Interviewer: The target is an AsnC/Lrp ligand-binding domain-containing transcription regulator, with the sequence: MKRKLYDGETVFGFSMAIGFALLSISPLHEKAVYETLNDKIPEIVEVHPLFGEFDILVKIECNDIDSIGDVVINKIRSTKGVLDTKTLIGTKSLSG

The starting minibinder is: MSPETVKEFLEAVEEEYARRSGNGGPEDEEVLKIVEWAKEAFEKGEDPEAVLDKAIELLKSLL

Predicted structure:
């Protein structure tokens, strides 16, 4: 569900918010997780595999900060194979 | 990966650290040191993608 606030004259003007999530992924489900992140979650605008133990960095763009949390909890963490997430909110999202 | 994304990520890490600094200990200070290193490397013209990969690797051991 998407909402636009053109006529709302919001403090932000464009209620764009940016977030990042660091993901811990089960090695057995990596391909399926990548497919879901790339194909099924439109709020995820960048998917970056990481060097090291495991994991993925995703960049999330939403209309507002609350929506970033919803994407992480309801869409990313609910994806089979995602073991853990750490979420960071971008500074552009916090100020105007 | 764009240089803008690298900057945005590093700023998000700094903001998280700032929110924790009233409660933080040596571990939180190490996060800030990694961010400062990454910013310096970025300013010296090191490859943004390489800088981001290394920063995240170091942060994962601390976060």
């Amino acid at each position: 569900m998407k909402r636009k606030l053109y006529d709302g004259e919001t403090v932000f003007g464009f209620s764009m918010a940016i977030g990042f999530a660091l993901l811990s992924i089960s090695p057995l489900h990596e391909k399926a997780v990548y497919e879901t992140l790339n194909d099924k979650i439109p709020e995820i605008v960048e998917v970056h595999p990481l060097f090291g133990e495991f994991d993925i960095l995703v960049k999330i763009e939403c209309n507002d900060i609350d929506s970033i949390g919803d994407v992480v909890i309801n869409k990313i963490r609910s994806t089979k194979g995602v073991l853990d997430t750490k979420t960071l909110i971008g500074t552009k999202s916090l100020s105007g | 990966m764009s240089p803008e994304t690298v900057k945005e990520f590093l700023e998000a890490v700094e903001e998280e650290y700032a929110r924790r600094s009233g409660n933080g200990g040596p571990e939180d200070e190490e996060v800030l040191k990694i961010v400062e290193w990454a910013k310096e490397a970025f300013e010296k013209g090191e490859d943004p993608e390489a800088v981001l990969d290394k920063a995240i690797e170091l942060l994962k051991s601390l976060l």

All structures and effects on binding are computed with a model, not measured.

What does p.Met1Leu + p.Phe9Ile + p.Leu63Glu do to the binder?

Designer: Met1 rests on target His48, Phe9 on target Phe20, Leu57 and Leu88, and Leu63 on target Lys86. The variant is predicted to be harmful. It has no reliable pose, but shrinking Phe9 may leave that hydrophobic patch poorly covered.

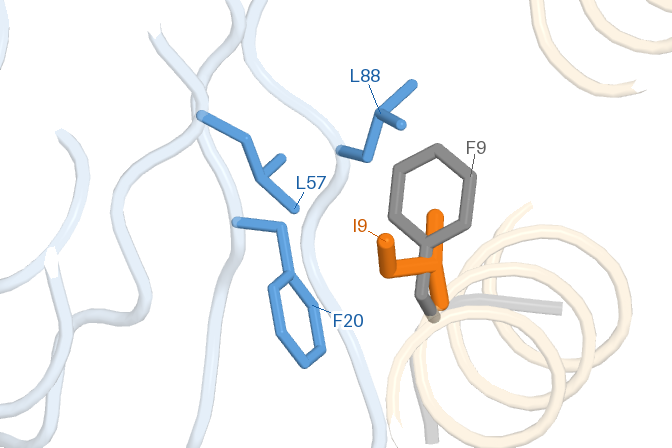
Binder p.Phe9Ile beside target Phe20, Leu57 and Leu88, with the old side chain gray, the new one orange and target residues blue. Only one of the repeated predictions is pictured each time, with dashes for its possible hydrogen bonds; a bond that most other predictions lack is treated as absent in the text.

Interviewer: And p.Glu4Phe + p.Phe9Ile + p.Lys60Gln, again from the starting design?

Designer: Glu4 has no lasting contact, Phe9 covers that patch, and Lys60 forms a salt bridge with target Asp55. The calculation strongly disfavors this set and cannot place it confidently. The recurring p.Phe9Ile is a suspect, though it is not isolated.

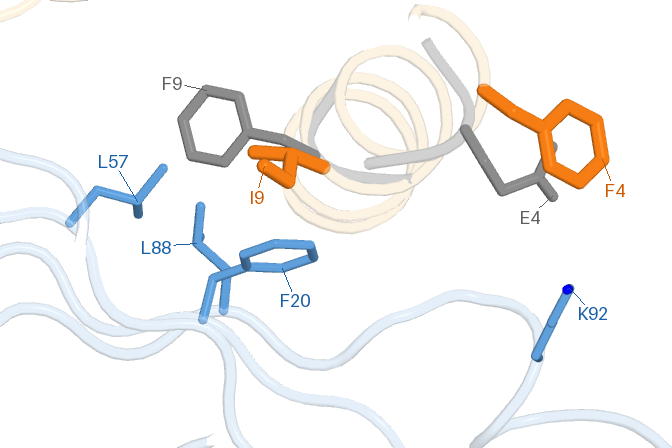
Binder p.Glu4Phe + p.Phe9Ile, laid onto the earlier pose, near target Phe20, Leu57, Leu88 and Lys92.

Interviewer: What about p.Glu8Asp + p.Lys60Asn?

Designer: Glu8, in helix 1, touches target Phe20 and pairs with target Lys59, while Lys60, in helix 3, pairs with target Asp55. The change is predicted to be harmless but brings no gain, so the baseline stays. Asp8 keeps the old contacts and adds a salt bridge to target Lys92. Asn60 hydrogen-bonds to target Glu53, and binder Glu15 to the backbone of target Thr91. These polar contacts may offset the lost bridge.

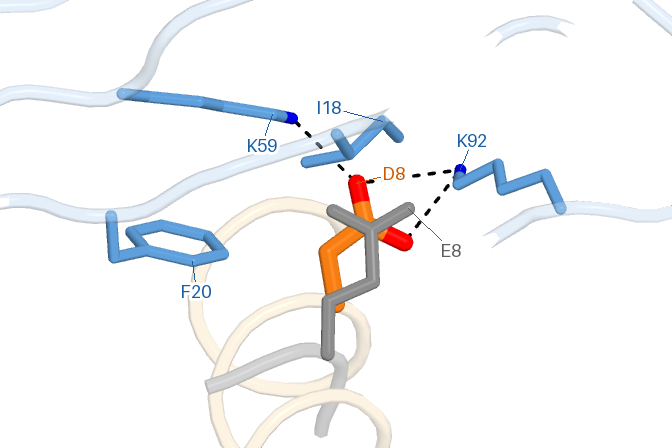
Binder p.Glu8Asp with target Ile18, Phe20, Lys59 and Lys92.

Interviewer: How does p.Ala12Thr + p.Glu15Gln fare?

Designer: Both sit in helix 1, where Ala12 lies against target Phe20 and Glu15 grazes target Thr91. The pair is expected to help and becomes the baseline. Thr12 reaches target Phe20, Leu88 and Ile89. Gln15 meets target Gly90 and hydrogen-bonds to the backbone and side chain of target Thr91. Binder Lys60 gains a salt bridge to target Glu53, while binder Leu63 loses its backbone hydrogen bond to target Lys86. Threonine probably fills spare room and the amide may suit the strand's polar groups, but their shares cannot be separated.

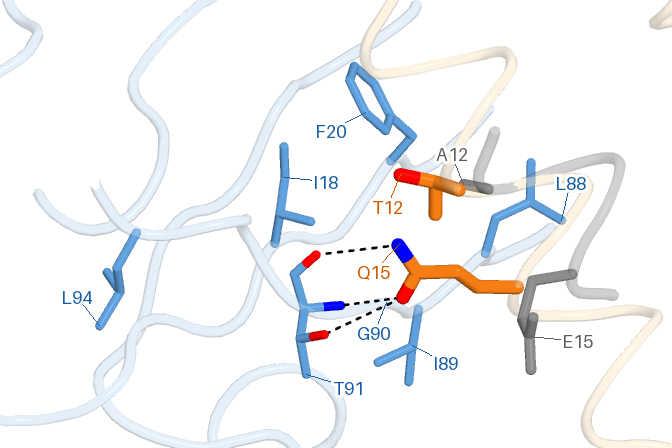
Binder p.Ala12Thr + p.Glu15Gln with target Phe20, Leu88, Ile89, Gly90 and Thr91.

Interviewer: What follows from p.Val13Leu + p.Glu16Ala + p.Ile56Lys?

Designer: Val13 brushes target Leu88. Glu16 lies against that leucine and hydrogen-bonds to target Ile89's backbone, and Ile56 covers target Leu22 and Leu50. This variant is inferior by the score. Leu13 now leans on target Leu88, but Ala16 hardly reaches target Ile89. Lys56 leaves target Leu22, contacting target Leu50 and Phe54 and bonding to the backbones of target Phe54 and Phe51. Those gains apparently fail to repay the lost packing and Glu16's hydrogen bond.

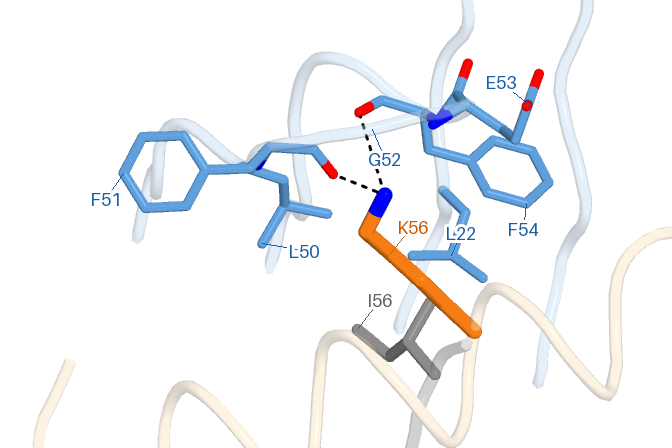
Binder p.Ile56Lys with target Leu22, Leu50, Phe51 and Phe54.

Interviewer: And p.Glu4Arg + p.Ile34Val + p.Ile56Val?

Designer: Only Ile56 steadily touches the target, at its Leu22 and Leu50. The combination is expected to hurt badly, and no dependable pose emerges. Trimming the isoleucines could weaken both the interface and the binder's own packing.

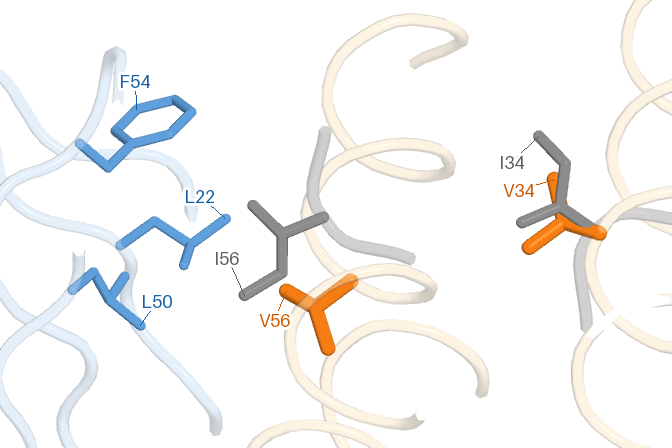
Binder p.Ile34Val + p.Ile56Val, laid onto the earlier pose, with target Leu22, Leu50 and Phe54.

Interviewer: What about p.Lys44Arg + p.Ile56Val + p.Leu62Ile?

Designer: Again only Ile56 has steady contacts, with the same target leucines. The calculation disfavors the variant. Val56 keeps target Leu22 but trades target Leu50 for Phe54. Binder Leu52 and Lys60 gain packing, while binder Glu8 and Glu16 lose some and Gln15 loses its bond to the target backbone. Valine may be too short to span the leucines.

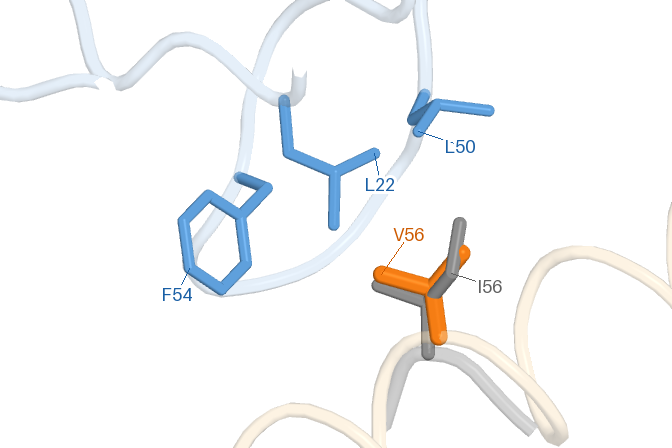
Binder p.Ile56Val with target Leu22, Leu50 and Phe54.

Interviewer: How about p.Thr12Val + p.Glu16Lys?

Designer: Thr12 touches target Phe20, Leu88 and Ile89, and Glu16 also engages that leucine and isoleucine. The pair is predicted to be harmful. Val12 keeps the packing and adds target Gly90, but Lys16 only skims target Thr87 and Leu88. Lysine's side chain cannot accept a backbone hydrogen bond as glutamate's can, which may be the cost, though Thr12's hydroxyl could matter too.

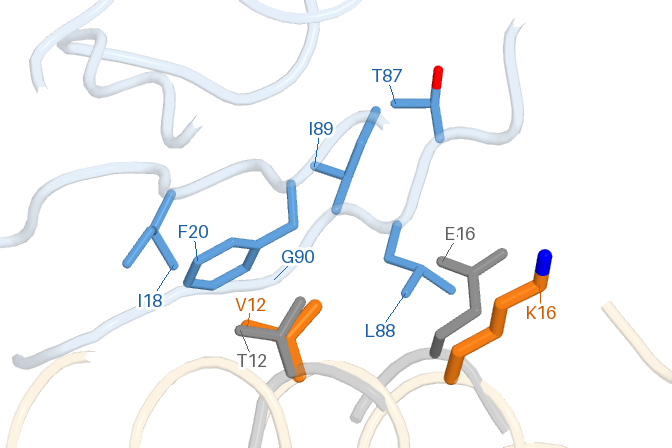
Binder p.Thr12Val + p.Glu16Lys with target Phe20, Thr87, Leu88, Ile89 and Gly90.

Interviewer: What happens with p.Glu8Gln + p.Arg19Glu + p.Lys60His?

Designer: Glu8 lies on target Ile18 and Phe20 and pairs with target Lys59. Arg19 hydrogen-bonds to target Ile89's backbone, and Lys60 pairs with target Glu53. The variant is far inferior by the score, with an uncertain pose. Neutralizing or reversing these charges plausibly disrupts the pairings, and glutamate cannot replace arginine as a hydrogen-bond donor.

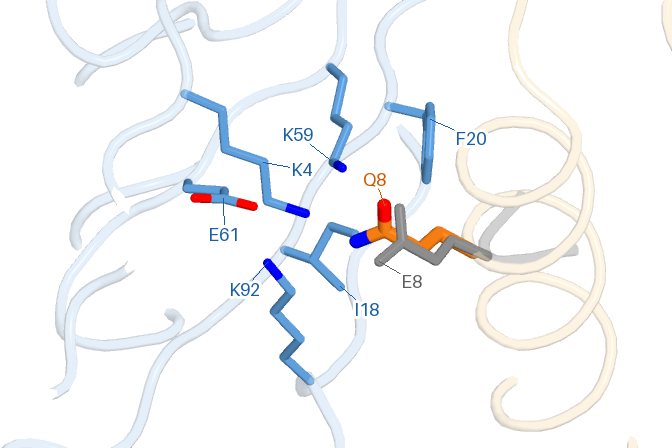
Binder p.Glu8Gln, laid onto the earlier pose, near target Ile18, Phe20, Lys59 and Lys92.

Interviewer: And p.Met1His + p.Thr5Lys?

Designer: Met1 rests on target His48, while Thr5 touches target Phe20 and hydrogen-bonds to target Glu46. These mutations are predicted to be very harmful, leaving no trustworthy pose. Lysine might seem a good partner for that glutamate, but it may be too long for the space threonine occupies.

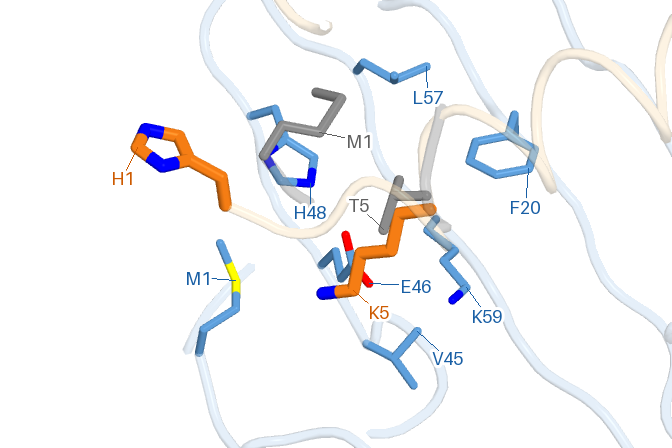
Binder p.Met1His + p.Thr5Lys, laid onto the earlier pose, near target Phe20, Glu46 and His48.

Interviewer: What about p.Leu52Met + p.Asp53Asn + p.Glu57Asp?

Designer: In helix 3, Leu52 grazes target Leu57, Asp53 grazes target Leu50, and Glu57 has no stable partner. The calculation favors this variant, which becomes the baseline. Asn53 hydrogen-bonds to the backbone of target Phe51, while Met52 and Asp57 add no contacts. Unlike aspartate, asparagine can donate a side-chain hydrogen bond, a plausible advantage beside this loop, although no variant isolates it.

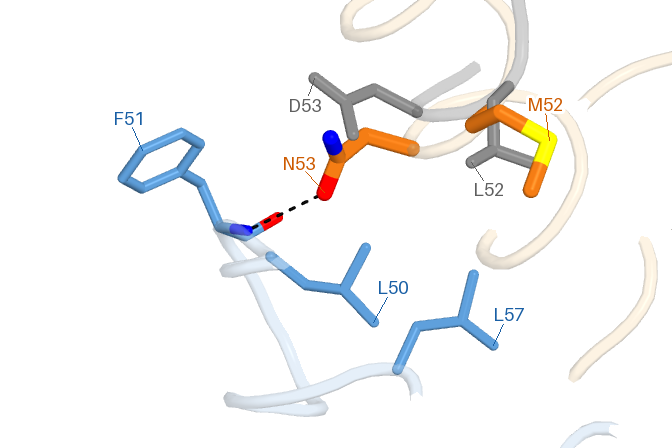
Binder p.Leu52Met + p.Asp53Asn with target Leu50, Phe51 and Leu57.

Interviewer: How does p.Glu8Trp + p.Thr12Met + p.Glu49Met compare?

Designer: Glu8 now pairs with target Lys59 and Lys92, though it sits near the like-charged target Glu46. Thr12 touches target Phe20, Leu88 and Ile89, and Glu49 brushes target Pro49 and Phe51. The set is expected to hurt considerably. Trp8 and Met12 both contact target Ile18 and Phe20, Met12 also meets target Leu88 and Gly90, and Met49 reaches target His48. However, the salt bridges vanish, along with binder Gln15's packing and Glu16's hydrogen bond. The added bulk may push helix 1 away from the target strand.

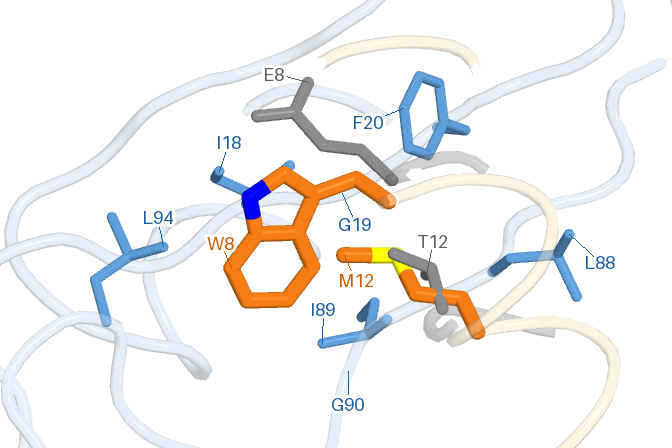
Binder p.Glu8Trp + p.Thr12Met with target Ile18, Phe20, Leu88 and Gly90.

Interviewer: And p.Thr5Leu + p.Glu8Ile + p.Glu16Met?

Designer: Thr5 bonds to target Glu46, Glu8 to the target lysines, and Glu16 to target Ile89's backbone. The variant is heavily disfavored by the calculation, and its placement is unresolved. Hydrophobic side chains presumably cannot replace the polar links that position helix 1.

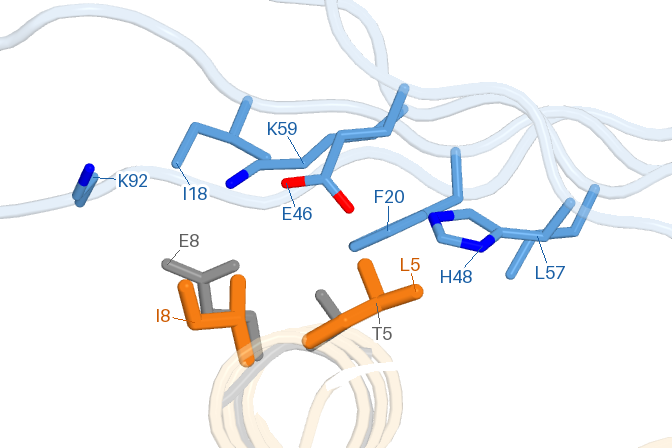
Binder p.Thr5Leu + p.Glu8Ile with target Phe20, Glu46, Lys59 and Lys92.

Interviewer: What does p.Glu16Tyr + p.Arg19Asn + p.Lys60Tyr do?

Designer: Glu16 and Arg19 hydrogen-bond to target Ile89's backbone, and Lys60 lies against target Glu53. The result is inferior by the score. Tyr16 retains only packing on target Leu88, Asn19 loses steady contact, and Tyr60 meets target Glu53 and Phe54. Binder Asp57 gains a bond to target Glu53's backbone, while binder Thr5 leaves target Phe20. Releasing the strand backbone probably outweighs the gains.

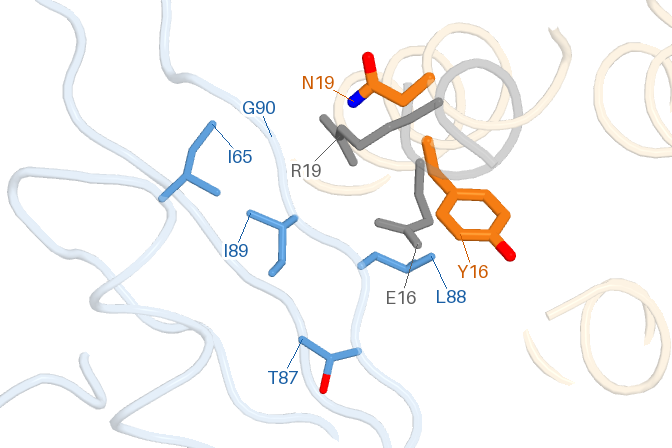
Binder p.Glu16Tyr + p.Arg19Asn with target Thr87, Leu88, Ile89 and Gly90.

Interviewer: How about p.Val13Ala + p.Ile34Val + p.Phe42Leu?

Designer: Val13 just reaches target Leu88, while Ile34 and Phe42, in helix 2, make no lasting target contact. The variant is superior by the score and becomes the baseline. Contacts at those positions are unchanged, so they don't explain it. Elsewhere, binder Met52 settles on target Leu57 and binder Leu63 on target Leu22, while binder Thr5 leaves target Phe20. Smaller side chains may let the helices repack. Evidently p.Ile34Val, earlier part of a disfavored set, is tolerated here.

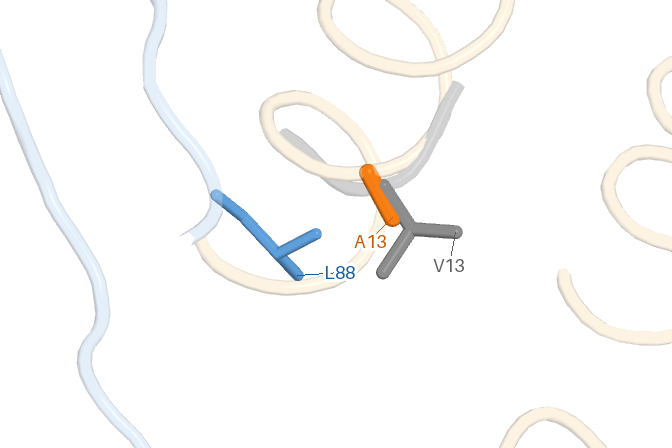
Binder p.Val13Ala beside target Leu88.

Interviewer: And p.Thr12Val + p.Glu16Ser + p.Asp47Met?

Designer: Thr12 and Glu16 still engage target Leu88 and Ile89, while Asp47, in a loop, has no regular partner. This is predicted to be very harmful. Val12 again adds target Gly90, binder Ile56 gains target Phe54, and Met47 stays unengaged. Ser16 touches target Leu88 but lacks the backbone bond, probably being too short. As before, the mutations at positions 12 and 16 could both contribute.

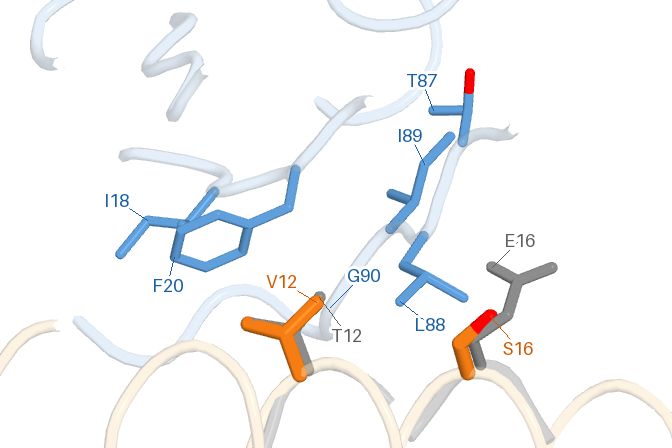
Binder p.Thr12Val + p.Glu16Ser with target Phe20, Leu88, Ile89 and Gly90.

Interviewer: What about p.Glu11Gln + p.Arg19His + p.Glu49Arg?

Designer: Glu11 skims target Ser93, Arg19 bonds to target Ile89's backbone, and Glu49 brushes target Pro49 and Phe51. The calculation strongly disfavors the variant. Arg49 contacts target Pro49 and bonds to its backbone, but Gln11 and His19 disengage. Binder Gln15 loses a hydrogen bond to target Thr91, and binder Thr5 and Leu63 lose some packing. Histidine likely lacks arginine's reach.

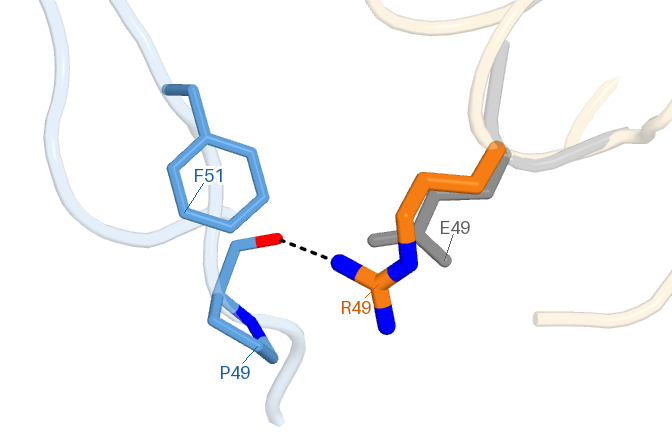
Binder p.Glu49Arg with target Pro49 and Phe51.

Interviewer: Which design comes out best?

Designer: It carries p.Ala12Thr + p.Val13Ala + p.Glu15Gln + p.Ile34Val + p.Phe42Leu + p.Leu52Met + p.Asp53Asn + p.Glu57Asp. It is far superior to the start by the score, with a confidently predicted interface. Its sequence is: MSPETVKEFLETAEQEYARRSGNGGPEDEEVLKVVEWAKEALEKGEDPEAVMNKAIDLLKSLL

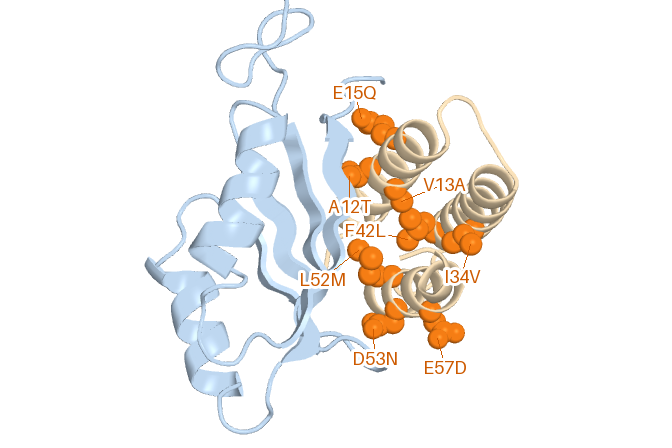
The whole final complex, with the target pale blue, the binder pale orange and side chains that differ from the start as orange spheres.

Interviewer: What does this target want from a binder?

Designer: The predictions favor a hydrophobic center with polar anchors around it. Binder Phe9 lays an aromatic ring on target Phe20, Leu57 and Leu88, with a compact Thr12 alongside. Binder Ile56 spans target Leu22 and Leu50, and binder Met1, Tyr17, Met52 and Leu63 extend the packing.

Around that center, they favor a small hydroxyl side chain at binder position 5 for target Glu46, and an acid at position 8 for target Lys59. They also favor side chains that hydrogen-bond to the target's backbone: binder Gln15 to target Thr91, binder Glu16 and Arg19 to target Ile89, and binder Asn53 to target Phe51.

They argue against shrinking binder Phe9 or Ile56, replacing Glu16 or Arg19, and trading polar anchors for hydrophobic bulk. Because the mutations come in groups, each single-position preference remains an inference.